# Substitutions in a minibinder against MERS coronavirus Nsp7

Nsp7, part of replicase polyprotein 1a of Middle East respiratory syndrome-related coronavirus, is a cofactor of the viral RNA polymerase. The site considered here is a largely helical, hydrophobic surface bordered by charged and polar side chains.

Target sequence: SKLTDLKCTSVVLLSVLQQLHLEANSRAWAFCVKCHNDILAATDPSEAFEKFVSLFATLMTFSGNVDLDALASDIFDTPSVLQ

Starting design, a 94-residue minibinder: DEAEDAGLPPEERARRRVRREILRTWFRILRLFKKIAKYNIDYAADVLPEAASIWTQMVRNPNDLPLNQRLLARAQEIEREAQAQYAREVAAAN

Modelled complex:
């Protein structure tokens, strides 16, 4: 149930990203799609949760124009692939 | 960034300030949830869909200042509740 809730929510978040046309930013979009696919493939809520946090933080960054490098190094230990 | 607000009408400056504070509050919340999840994944996973709903409402309604002020208040409430929960989890583990 918690795993299902995370998967369903990630689908909604990607749809919002598409409505905002953020897929034109190929680096950020590729990262978000990868996180989403990892969430869908997860068999454990902890695994899905970690990827969901990364996905959600990335989406919030693009909606708020916040520097991704500073955020990634400070909050999520995310590789600098989004630079 | 307050420098980017220079020259904007007062209402637009207020909308941008509230939006930035909502985002900053949510990044603090996400950091906190990563810490809580190490102790109690169920709590963290129960709250995260509400956070996503709040973010979605903000993104879809960027110019609605009263709505975004309510969203900020809710985000701050969630942050306070999560801080208390984290303190309880740490105490229980030690």

The binder meets the site with two helices. Helix 1 lies against target residues including Val53, Met60 and Phe76, while helix 2 reaches from target Lys2 across Phe49 and Phe56 to Leu20. Each candidate is made from the best design so far and compared with it. All structures and effects on binding described here come from computation, not from experiment.

## A44Y+A52W

The first candidate enlarges two alanines on binder helix 2: Ala44, which touches target Phe49, and Ala52, which touches target Leu13. Predicted binding is reduced, and the starting design stays. The candidate cannot be placed on the target with confidence. Aromatic rings may crowd spaces suited to smaller groups, although either substitution could be responsible.

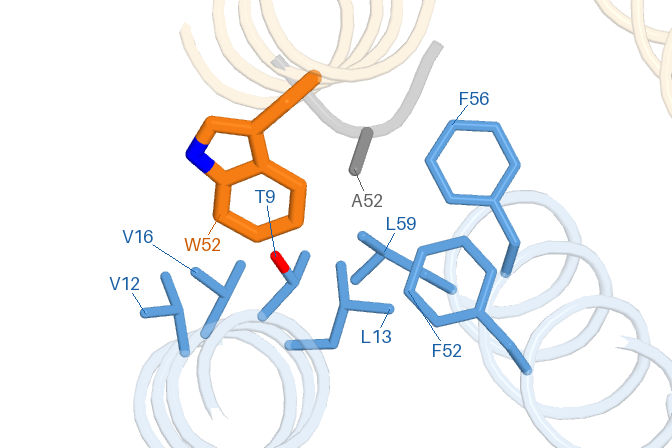
A52W near target Leu13, Phe52 and Phe56, with the old side chain in gray, the new one in orange and target residues in blue. The close-ups each come from a single predicted structure, whose polar contacts are dashed; the text counts only contacts that most of the models share.

## V59K

Binder Val59, on helix 2, rests against target Leu20. Replacing it with lysine is predicted to be deleterious, so valine stays. No reliable model of the complex emerges, but a charged side chain is plausibly a poor partner for a nonpolar leucine.

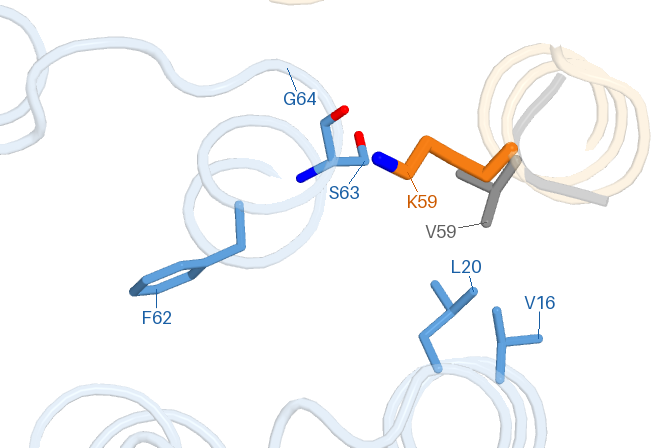
V59K, overlaid on the earlier design's pose, near target Val16, Leu20 and Phe62.

## L23D+F33L

On binder helix 1, Leu23 contacts target Met60 and Gly64, while Phe33 only grazes target Phe49. With aspartate and leucine in their respective places, computed binding goes up, and this candidate becomes the best design so far.

Asp23 keeps the contact with Met60, and Leu33 settles against Phe49. Binder Pro49 gains target Leu6, and binder Ala52 gains target Phe52 and Phe56, although binder Leu30 and Ala51 lose some packing. Leucine may fit beside Phe49 more easily than another ring does, but the effects of the two substitutions cannot be separated.

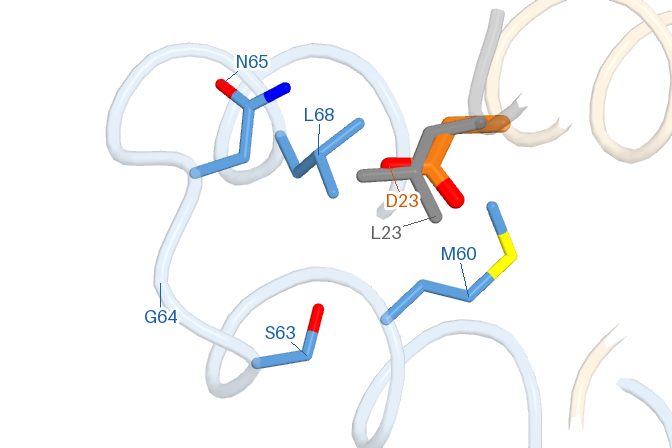
L23D beside target Met60, Gly64 and Leu68.

## K34H+I41L

Binder Lys34, on helix 1, touches target Val53, hydrogen-bonds to the backbone of target Ile75 and forms a salt bridge with target Asp77. Here it becomes histidine, while helix 2 residue Ile41, which touches target Ser46 and Phe49, becomes leucine. The pair reduces predicted binding and is set aside. The new contacts are uncertain; histidine, shorter and mostly uncharged, probably cannot reproduce the lysine's interactions, though Leu41 may also contribute.

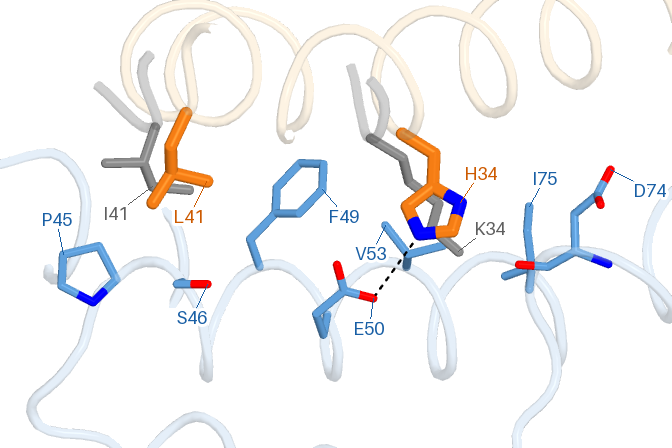
K34H+I41L with target Ser46, Phe49, Val53 and Ile75.

## K34V

This candidate changes only binder Lys34, the partner of target Val53, Ile75 and Asp77, to valine. Computed binding goes down sharply, and lysine is retained. Although no dependable pose is available, the loss can be assigned to this position. Valine lacks both the reach and the charged amino group that the polar contacts seem to require.

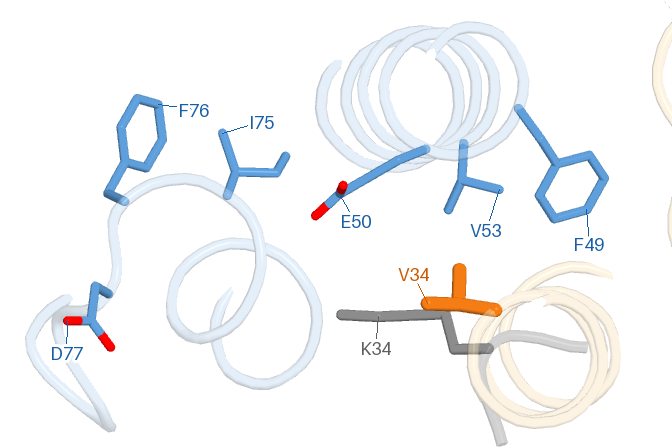
K34V near target Val53, Ile75 and Asp77.

## L33F+R60Y

Binder Leu33, against target Phe49, returns to phenylalanine, and helix 2 residue Arg60, hydrogen-bonded to target Ser15 and Gln19, becomes tyrosine. The combination is predicted to be about neutral and is not kept.

Phe33 again only brushes Phe49, Tyr60 lies against target Val16 and Gln19, and binder Lys34 loses its salt bridge. Tyrosine packing may offset the losses, or neither substitution may matter much.

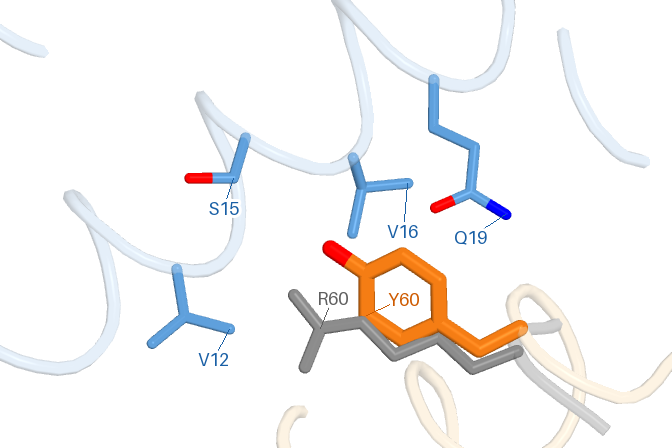
R60Y beside target Ser15, Val16 and Gln19.

## R19F+D42K

Phenylalanine replaces binder Arg19, which hydrogen-bonds from helix 1 to the backbone of target Ser63, and lysine replaces helix 2 residue Asp42, which touches target Lys2. Predicted binding is greatly reduced, so both are discarded. The arrangement of the complex is unresolved. A phenyl ring cannot supply the hydrogen bond, and Lys42 may repel target Lys2; either could account for the loss.

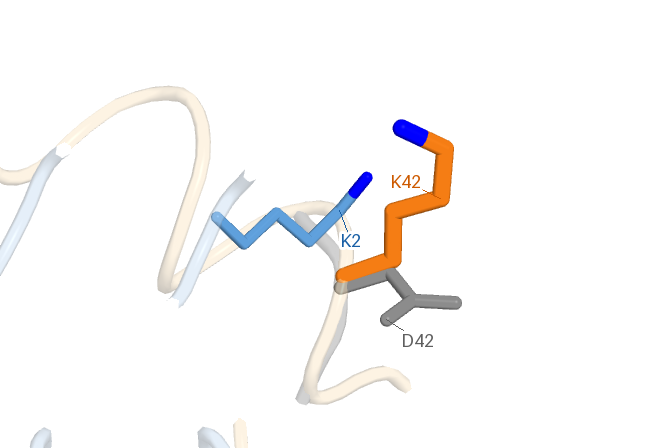
D42K, superimposed on the earlier design's pose, with target Lys2.

## K34Y+A45N

Tyrosine takes the place of binder Lys34, with its links to target Val53, Ile75 and Asp77, and asparagine replaces helix 2 residue Ala45, next to target Lys2. This candidate is predicted to be strongly deleterious and is dropped. Its contacts cannot be assigned reliably. The result fits a need for lysine at position 34, although Asn45 may carry its own cost.

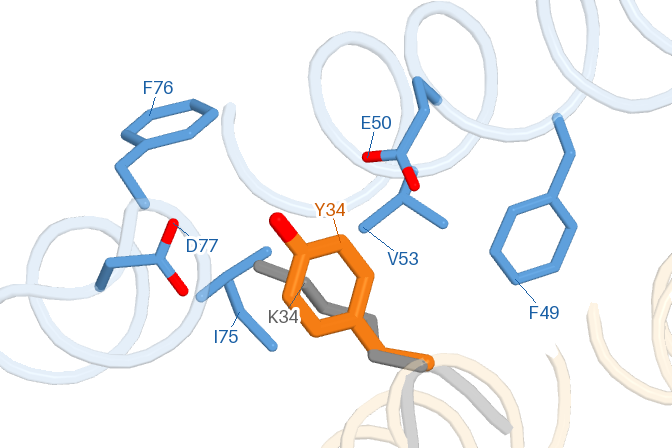
K34Y, laid over the earlier design's pose, near target Val53, Ile75 and Asp77.

## R19V+D46V

Two binder residues become valine: Arg19, which bonds to the backbone of target Ser63, and Asp46, which forms a salt bridge from helix 2 to target Lys2. Computed binding goes down steeply, and neither substitution is retained. There is no trustworthy pose, but a valine side chain can make neither interaction. Both candidates lacking Arg19 fare badly, yet both also remove an aspartate beside Lys2, so the cause remains ambiguous.

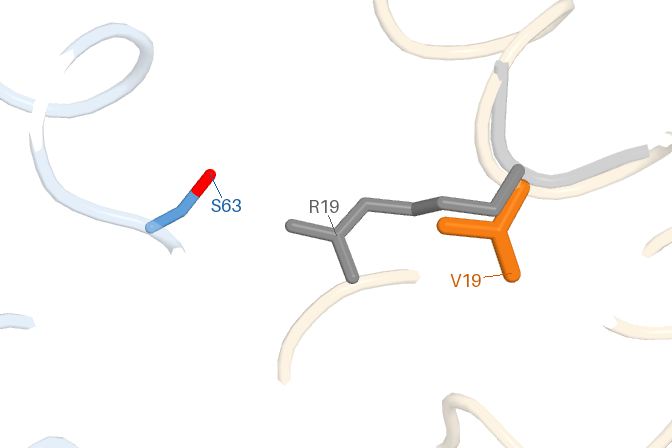
R19V, overlaid on the earlier design's pose, beside target Ser63.

## W55K

Binder Trp55 spreads from helix 2 over target Phe56, Leu59, Met60 and Ser63. With lysine here, predicted binding is essentially unchanged, and the best design so far keeps tryptophan.

Lys55 touches only Met60, and the binder shifts. Its Lys34 gains contact with target Glu50 and a hydrogen bond to target Ser54, and its Ile41 reaches target Lys2, while its Phe27 and Leu30 lose some packing. The new contacts may compensate for the missing ring.

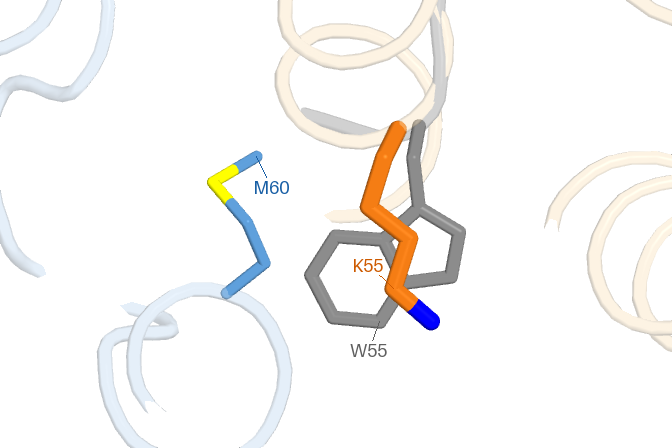
W55K near target Met60, with the old binder laid onto the new pose.

## D23P+L30E

On binder helix 1, Asp23 touches target Met60 and Leu30 touches target Ile75. Changing them to proline and glutamate, respectively, reduces predicted binding, and the candidate is set aside. Without a reliable structure, two explanations remain open: proline may disturb the helix, and glutamate may bring a charge into nonpolar surroundings.

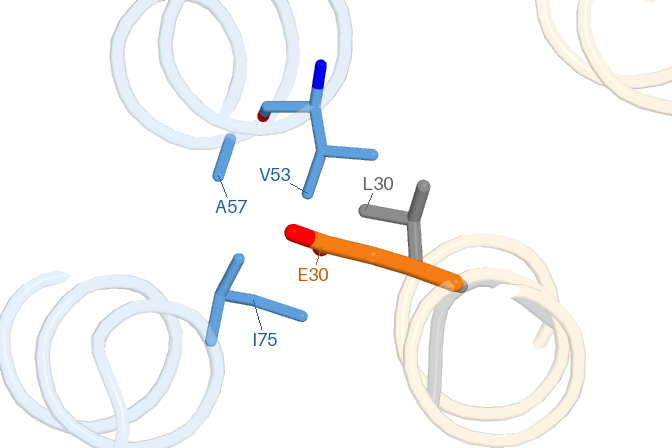
L30E, superimposed on the earlier design's pose, with target Val53, Ala57 and Ile75.

## W26Q+A45I

Binder Trp26, on helix 1 against target Phe56 and Met60, becomes glutamine, and binder Ala45, touching only target Lys2, becomes isoleucine. Predicted binding is greatly improved, making this the best design so far.

Gln26 retains only Met60, whereas Ile45 reaches target Leu6, Pro45 and Phe49 as well as Lys2. Binder Phe27, Leu30 and Arg31 gain packing, although binder Pro49 loses some and the salt bridge from binder Lys34 to target Asp77 disappears. Isoleucine probably fills a hydrophobic space that alanine leaves open, but removing the bulky tryptophan may also help helix 1 settle.

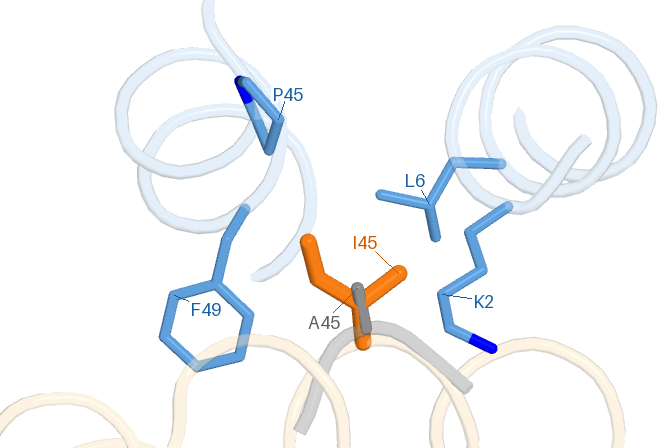
A45I among target Lys2, Leu6, Pro45 and Phe49.

## P49L

Binder Pro49, within helix 2, now makes only glancing contact with target Thr9. Leucine at this position is predicted to be beneficial and is carried forward.

Leu49 lies against target Asp5, Leu6 and Thr9, and neighboring binder Leu48 gains target Val53 and Phe56. Some helix 1 contacts are lost, including the salt bridge from binder Arg31 to target Asp74. Leucine likely helps by covering more surface and by restoring the backbone hydrogen bond donor that proline lacks.

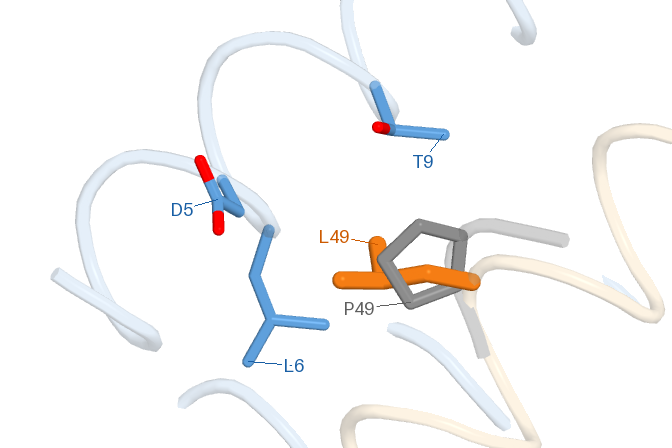
P49L beside target Asp5, Leu6 and Thr9.

## L48F

Binder Leu48 sits among target Phe49, Phe52, Val53 and Phe56. When it becomes phenylalanine, computed binding goes down markedly, so leucine stays.

Phe48 touches the same residues, but on helix 1, Leu30 loses target Phe76, Leu33 loses target Phe49, and Lys34 loses a salt bridge with target Glu50. Binder Phe27 and Arg31 regain contacts, apparently too little to compensate. The rigid ring may overfill a space that leucine already fits.

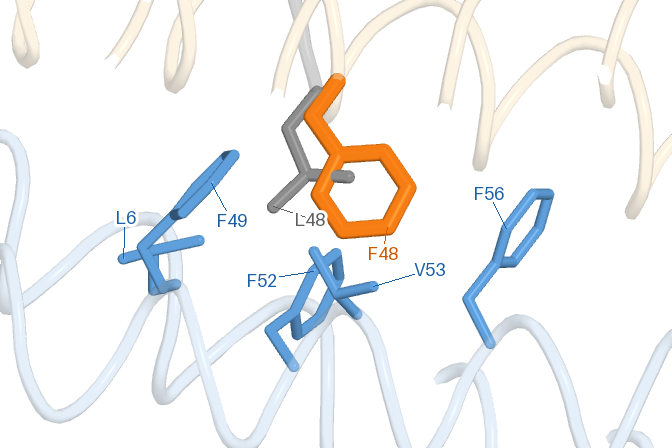
L48F among target Phe49, Phe52, Val53 and Phe56.

## A51L+A52V

On binder helix 2, Ala51 scarcely reaches target Phe56, and Ala52 contacts target Phe52 and Phe56. Enlarging them to leucine and valine leaves predicted binding about the same, and the alanines remain.

Leu51 now meets Phe56, and Val52 adds target Thr9 and Leu13, but binder Leu30, Leu33 and Leu48 give up packing. Local gains seem to be canceled by losses elsewhere.

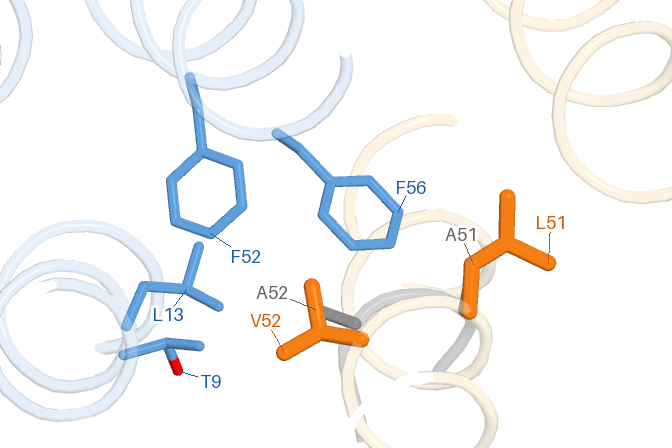
A51L+A52V with target Thr9, Leu13, Phe52 and Phe56.

## R60N

Asparagine replaces binder Arg60, which at this stage hydrogen-bonds to target Ser15. The substitution is predicted to be roughly neutral and is not adopted. Asn60 just skims target Gln19, and binder Val59 loses contact with target Leu20. Together with the tyrosine candidate, this suggests that hydrogen bonding at this edge contributes little.

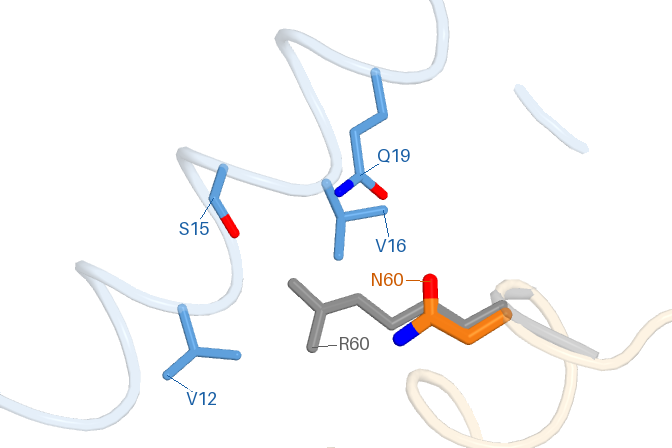
R60N near target Ser15, Val16 and Gln19.

## F27W+L33W

Two binder helix 1 residues become tryptophan: Phe27, nestled among target Ala57, Met60, Leu68, Leu71, Ala72 and Phe76, and Leu33, against target Phe49. Predicted binding is reduced, and the pair is not kept.

Trp27 gains target Ile75 but loses Leu68, Ala72 and Phe76, while Trp33 adds target Val53. Binder Leu30 and Arg31 lose packing, and binder Lys34 loses its salt bridge to target Glu50. One or both larger rings may prevent helix 1 from seating closely.

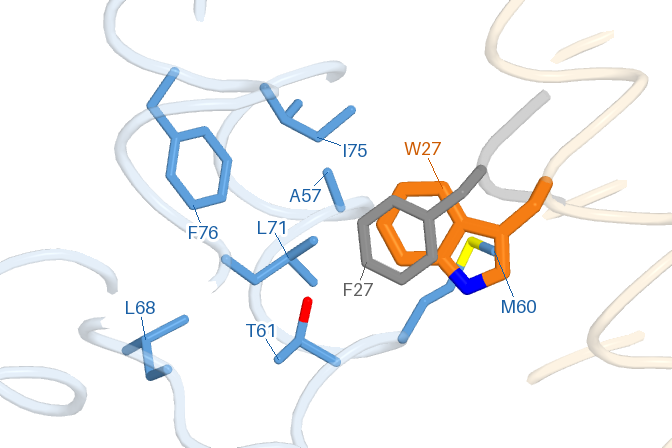
F27W among target Ala57, Met60, Leu71, Ile75 and Phe76.

## What the target asks of a binder

The best design overall carries L23D+W26Q+F33L+A45I+P49L. Its predicted binding is greatly improved over the start, and its interface is modeled with confidence.

Final sequence: DEAEDAGLPPEERARRRVRREIDRTQFRILRLLKKIAKYNIDYAIDVLLEAASIWTQMVRNPNDLPLNQRLLARAQEIEREAQAQYAREVAAAN

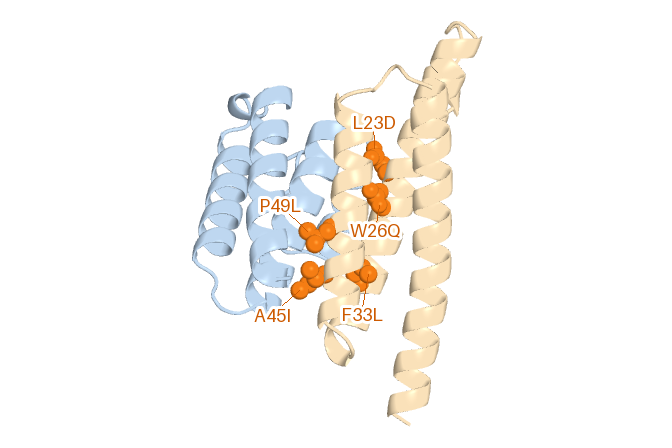
The whole final complex, with the target in pale blue, the binder in pale orange and side chains that differ from the start as orange spheres.

The predictions favor a hydrophobic binder face whose side chains match the available space. On helix 1, Phe27 and Leu30 cover the patch around target Ala57, Met60 and Phe76, and Leu33 meets target Phe49. On helix 2, aliphatic Ile45, Leu48 and Leu49 cover target Leu6 and the neighboring phenylalanines, small Ala52 suffices against target Phe52 and Phe56, and nonpolar Val59 meets target Val16 and Leu20. Of the retained substitutions, only P49L is assessed alone.

At the border, the predictions favor lysine at binder position 34, where it reaches target Glu50 and the Ile75 backbone. Paired substitutions give more tentative support to keeping binder Arg19, along with binder Asp42 and Asp46 beside target Lys2. Binder position 60 tolerates change, and position 55 accepts lysine with a shift in pose.

The computed results argue against replacing binder Lys34, putting phenylalanine at position 48 or putting lysine at position 59. Less certainly, they also disfavor larger aromatic rings at positions 27, 33, 44 and 52, proline at 23 and glutamate at 30. Added bulk appears useful where it reaches uncovered target surface without unseating the rest of the interface.